The target is a bacterial transferase hexapeptide repeat protein.

Target sequence: MGVLPYRNVMPRLAEDVFVAPGAWVIGNVEIAARSSVWFNTVIRGDVHTIRIGSETNIQDNCSLHVTEPDFPLEIGNRVTVGHRAIVHGCVVEDDCLIGMGVIILDGAKIGRGSVIAAGALITPGFVVPPKSLVMGSPAQVKRPITDEEFQRAQKSYFHYIDLASDYRDPGREGIRIKGFLG

Starting binder sequence: GTVTVRETFPDGARLRMTITRESLAALLMGPRGKIYHVHVDVTQPIPAMYEEGRRQIRRLFRDFGRREENRRLIRTLARAVRAALDYVAERR

This is the structural model for those sequences.
Amino acid sequence: MGVLPYRNVMPRLAEDVFVAPGAWVIGNVEIAARSSVWFNTVIRGDVHTIRIGSETNIQDNCSLHVTEPDFPLEIGNRVTVGHRAIVHGCVVEDDCLIGMGVIILDGAKIGRGSVIAAGALITPGFVVPPKSLVMGSPAQVKRPITDEEFQRAQKSYFHYIDLASDYRDPGREGIRIKGFLG
Amino acid sequence: GTVTVRETFPDGARLRMTITRESLAALLMGPRGKIYHVHVDVTQPIPAMYEEGRRQIRRLFRDFGRREENRRLIRTLARAVRAALDYVAERR
């Protein structure tokens, strides 16, 4: 339940991917290690391919889809896709934070390490340079993100790895080493 | 398997670290909320993963190291990353 084929193509999920109840992953979709798909999210790789990197979280109520023939969906590693986002036929590179309620349309490219503010509309074909702060509807590149903003954004993917682990194995504790530094 | 490290220091700083067959990720949160993060691909050759760790730590010192408090936190993170790389190297 929650993972379905389309025309005999079954999603390929790494062993440790968490797929929450009520989420759907359909068709030609690949999701790499330690990634997670949260409640009521739909990832539908039917008319083209969806590829999602490692340590990426697709939060609640997202819609991920594609447009044949030219617009597959590619999402890199350590990406956070915030609640209720629509991510459609585009490229989101590594280390991006996609704010809640963001809409990304066909042909857009979100450069590595960028932050897309909540509610932004990324119009078709819009190219976001690396490490950019982007906001608005329609979206504009406002400025480079600061080093502090980049570091803070990394907390999200880290948090979701832990959270997904708790949901996958409730009550299980991993190997924990207190005093690792001596 | 996955190794998870969680440590709280007397100054209130908190370390979270995850070591897998593919990666070492470490995040240090200072007592005032500053965050320092390192992610190293540990599938690359051993000298390269140490070099990548050093490079990322040097960048943190460059970007945040003007204040002594920040330098102390970055040094703590650097020790954690080095210990984790040593752990990985001994098991490869």

All structures and effects on binding are a prediction model's presumably reasonable guesses, and none has been measured.

The first candidate combines V3I, S23T and H37Y, in strands 1, 3 and 4, and is predicted to bind worse. Originally, binder V3 touches target I177, S23 lies at the interface's edge, and H37 meets target Q151, Q154, Y157 and F158. The altered binder cannot be placed reliably, so no single substitution can be blamed.

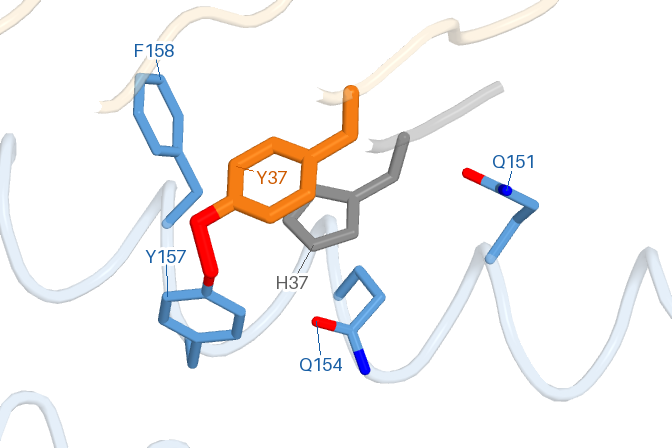
H37Y near target Q151, Q154, Y157 and F158, with the old side chain gray, the new one orange and target residues blue. In every panel, a dashed line is a polar contact in that particular model; only those that persist from model to model count as bonds in the text.

With the loop substitution G33N, the binder is predicted to bind far better. The backbone hydrogen bond to target R152 remains, and asparagine adds a side chain that rests against that arginine. This apparently outweighs losses elsewhere, including binder K34's salt bridge to target E148. G33N is carried forward.

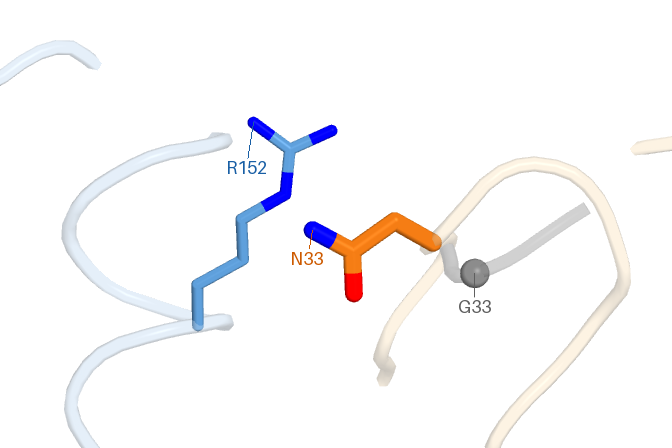
G33N beside target R152.

I35V, in strand 4, is predicted to bind better and is also kept. Valine touches target Q151, R152 and K155 just as isoleucine does, while binder N33 gains a hydrogen bond to K155. The smaller branched side chain may let the neighbouring loop settle against the target helix.

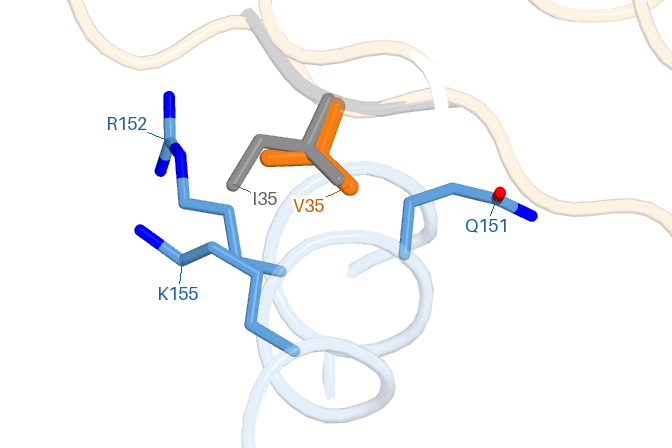
I35V with target Q151, R152 and K155.

Further along strand 4, H37W makes predicted binding far worse. Tryptophan retains histidine's contacts and adds target F150, but binder E22 loses its salt bridge to target R34, and binder H39 its hydrogen bond to target E55. The larger ring may push these pairs apart.

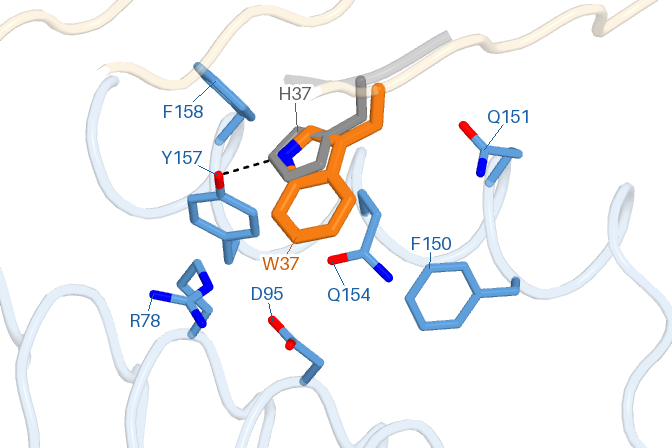
H37W among target F150, Q151, Q154, Y157 and F158.

A candidate carrying T4F in strand 1, H37S, and Y87V in helix 2 is predicted to bind far worse. The binder docks differently, with F4 against target S165 and neither S37 nor V87 in steady contact. Losing histidine's packing and hydrogen bonds is a plausible cause, though it is not isolated here.

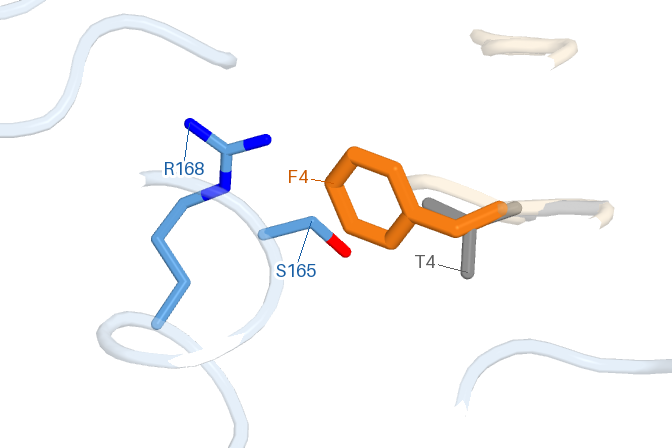
T4F near target S165 and R168, with the old binder laid onto the new pose.

Together, T18Y in strand 2, H37M, and F64V in helix 1 give worse predicted binding. The binder shifts, and Y18 reaches target R34 and I161. Methionine trades histidine's contacts for target R78, while valine loses phenylalanine's packing against target D147, E148 and Q151. The gains seem insufficient to replace that hold on the helix.

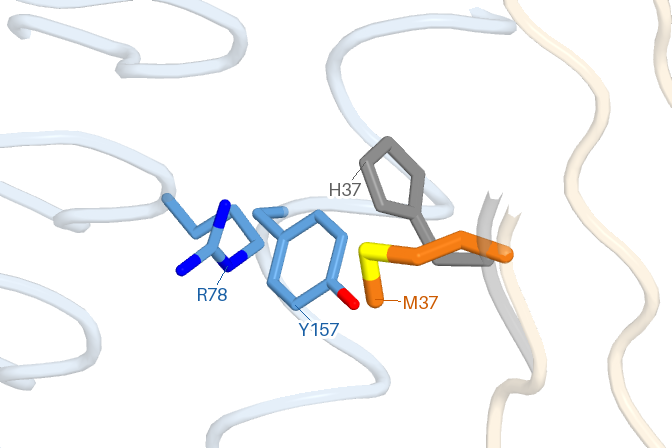
H37M near target R78 and Y157, with the old binder laid onto the new pose.

R16Y, in strand 2, is predicted to bind far worse than the best design so far. Both side chains lie against target F158, but only arginine forms a salt bridge with target D162. Packing alone therefore appears inadequate here without the positive charge.

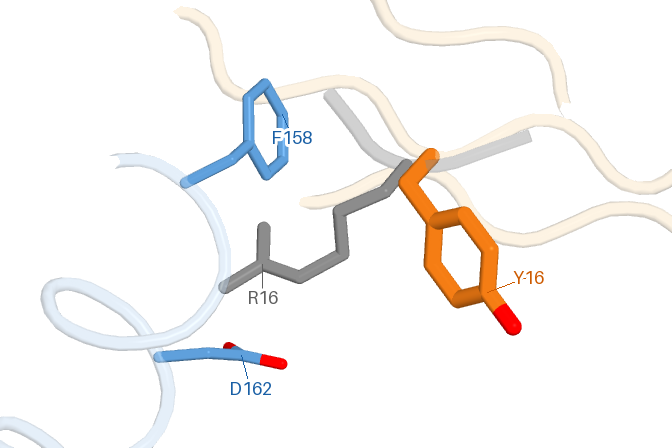
R16Y with target F158 and D162.

When H37Y is made alone, predicted binding is far worse. Like tryptophan, tyrosine preserves histidine's contacts and reaches target F150, yet binder H39 loses its hydrogen bond to target E55. Binder N33 also stops packing against target R152. Extra bulk at position 37 seems to disturb the surrounding fit.

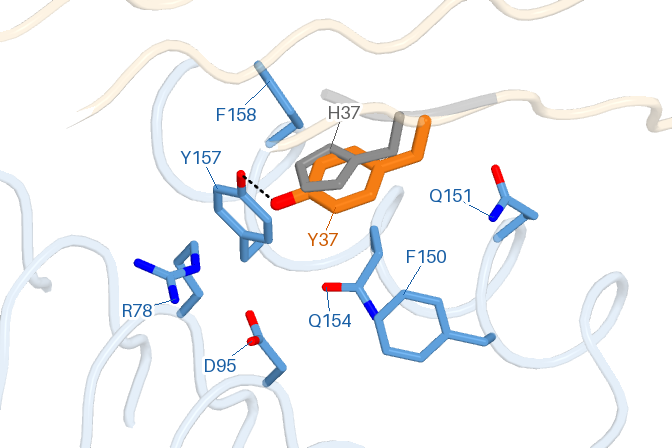
H37Y among target F150, Q151, Q154, Y157 and F158.

In helix 2, A83L yields a candidate predicted to bind worse. Alanine sits against target F180, whereas leucine touches target I177 instead. A small side chain probably leaves room for the phenylalanine ring to approach the binder's helix.

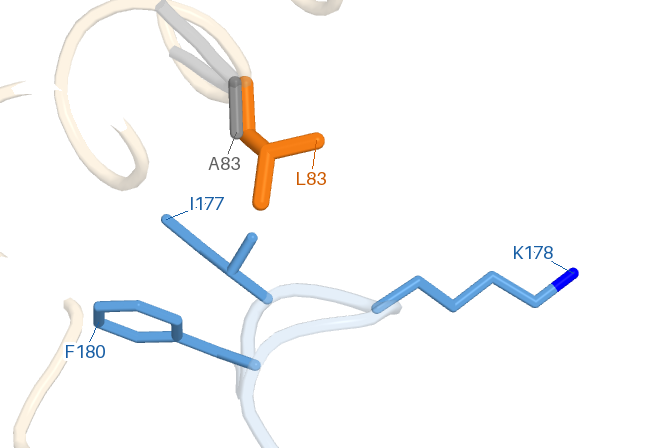
A83L near target I177, K178 and F180.

Combining M29D in strand 3, H39R in strand 4 and F64H worsens predicted binding. D29 and R39 form salt bridges with target K155 and E55 respectively, but R39 also sits near the like charge of target R78. H64 hydrogen-bonds to target D147 while giving up packing against E148 and Q151. Repulsion and lost packing may outweigh the new charge pairs.

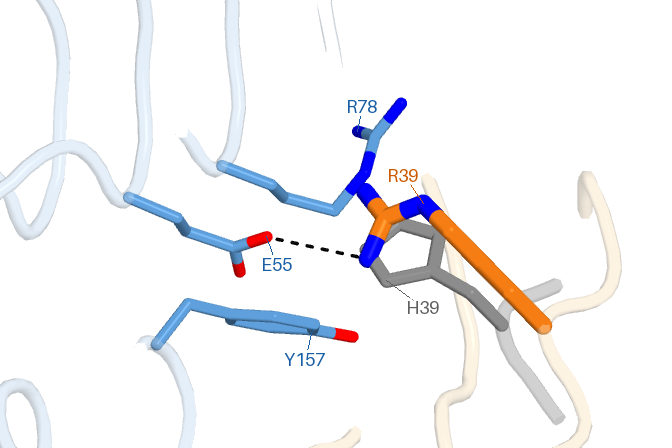
H39R with target E55, R78 and Y157.

The loop substitution R32K leaves predicted binding about the same and is not kept. Arginine only grazes target R152, and lysine makes no lasting contact. Exchanging one positive side chain for another presumably matters little at such a peripheral position.

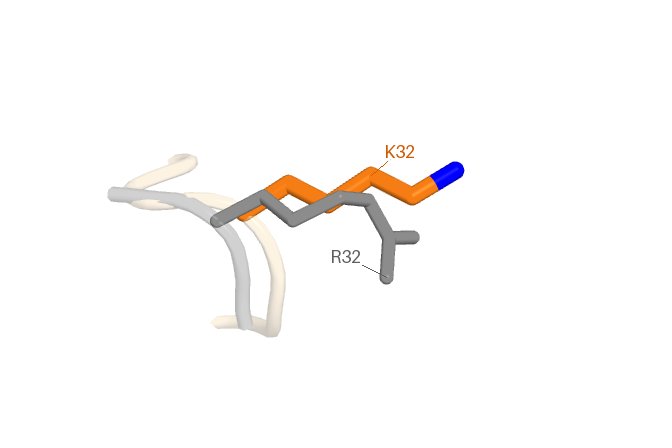
R32K, with no target residue close enough to draw.

With T4R and R6Y in strand 1, plus R16M, the binder is predicted to bind far worse. Target D162 loses its salt bridges to binder R6 and R16, receiving instead a bridge from R4 and a hydrogen bond from Y6. M16 lies against target F158 and H159. The result is consistent with a need for charge at position 16, although the other substitutions may contribute.

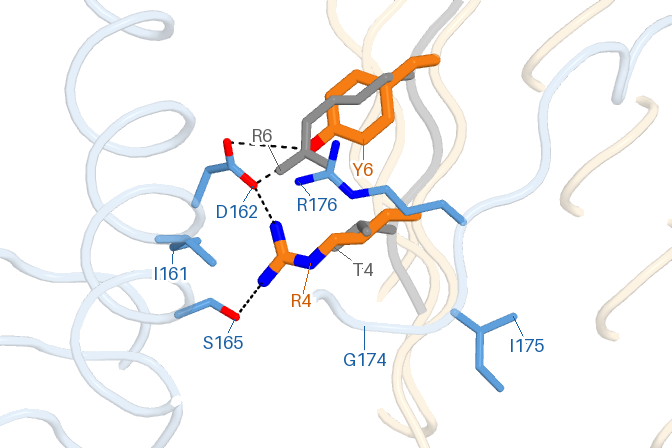
T4R and R6Y near target D162, S165, I175 and R176.

E22Y, in a binder loop, makes predicted binding far worse. Glutamate's salt bridge with target R34 gives way to tyrosine packing against target A33. New backbone hydrogen bonds to target I175 and I177 do not compensate, which suggests that the charge pair is an important anchor.

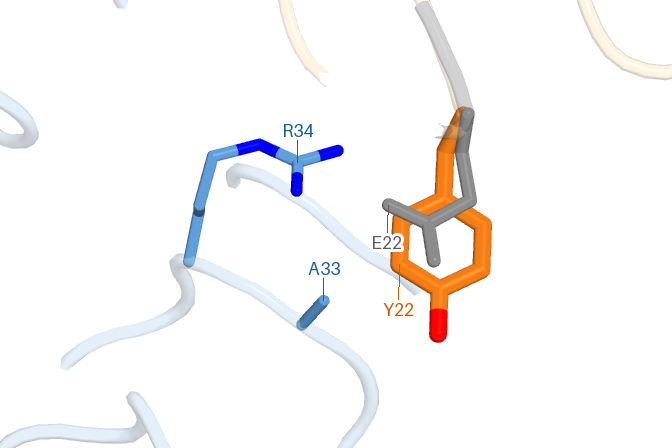
E22Y beside target A33 and R34.

A candidate with A84Y in helix 2 is predicted to bind worse. Tyrosine keeps alanine's contact with target F180, and both touches target I177 and hydrogen-bonds to its backbone. However, binder M17 loses contact with F180, so the large ring may disrupt the existing hydrophobic fit.

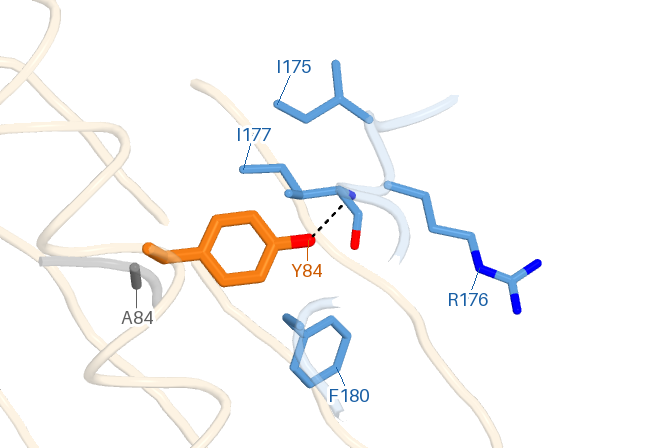
A84Y near target I177 and F180.

Introducing F9L in strand 1 with T18R and M29E gives better predicted binding. L9 rests against target L181, which phenylalanine only brushes. Where threonine scarcely reaches the target, R18 lies against F158 and I161, hydrogen-bonds to the F158 backbone and forms a salt bridge with D162. E29 keeps methionine's contact with target K155 and adds a hydrogen bond to H159. Any of these could help, and all three substitutions are carried forward.

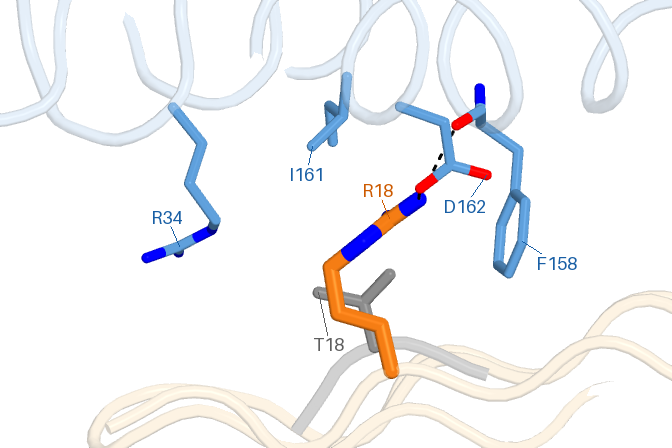
T18R with target R34, F158, I161 and D162.

Against this new best design so far, R18L is predicted to bind worse. Leucine preserves the packing against target F158 and I161 but cannot supply the salt bridge to D162 or the hydrogen bond to F158. Arginine's charged tip thus appears to add something beyond its hydrocarbon stem.

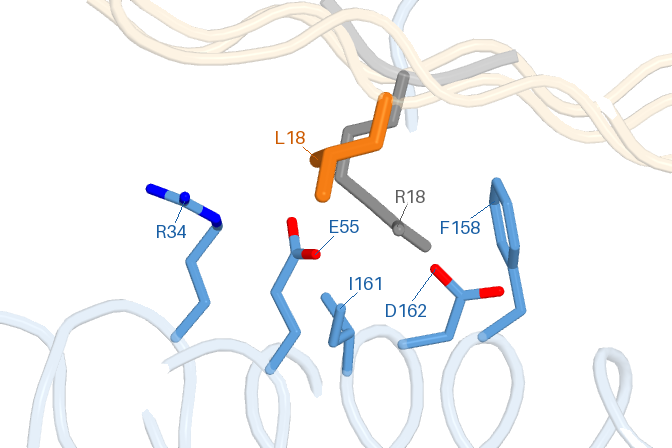
R18L near target F158, I161 and D162.

The combination of T4I, R6H and V35A is predicted to bind far worse. H6 gains a hydrogen bond to target D162, but I4 lacks threonine's backbone pairing with target I177, and A35 no longer reaches target Q151. Alanine may be too small here, though its effect cannot be separated from the strand 1 changes.

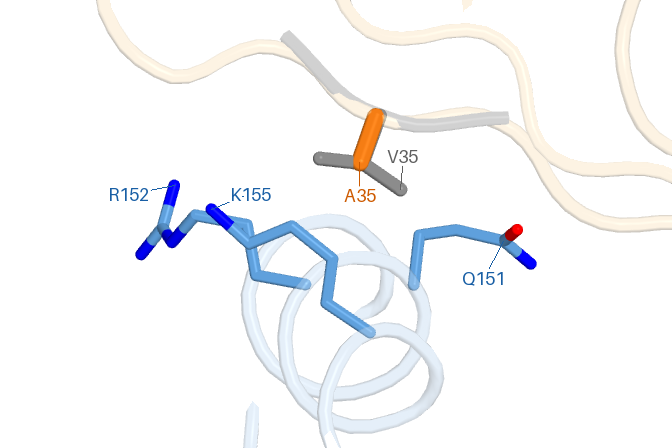
V35A with target Q151, R152 and K155.

The best design overall carries F9L, T18R, M29E, G33N and I35V, and is predicted to bind far better than the start.

Final binder sequence: GTVTVRETLPDGARLRMRITRESLAALLEGPRNKVYHVHVDVTQPIPAMYEEGRRQIRRLFRDFGRREENRRLIRTLARAVRAALDYVAERR

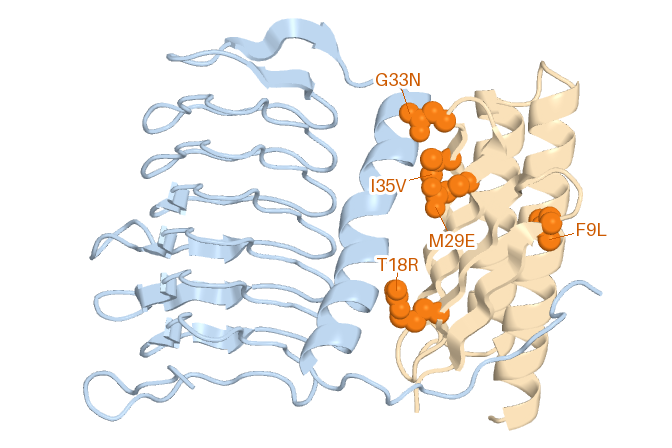
The final complex, with the target pale blue, the binder pale orange and side chains that differ from the start as orange spheres.

Along the target helix from D147 to D162, the predictions favor close fit and complementary charge. On the binder, this means asparagine at 33, valine at 35, and arginines at 16 and 18 that lie against target F158 while pairing with D162. Histidine is preferred at 37, where every candidate with a replacement fares worse. Binder F64 and E29 also contact this helix, though neither is tested alone.

Beside the helix, the predictions favor an acidic binder residue at 22 facing target R34 and, more tentatively, histidine at 39 between target E55 and R78. The target loop from I175 to L181 is held by backbone pairing with strand 1 and by hydrophobic binder residues including V3, V5, L9 and M17, with alanine preferred at 83 and 84. The changes to avoid are added bulk at 37, 83 or 84 and loss of charge at 16, 18 or 22, even when the replacement makes new contacts of its own.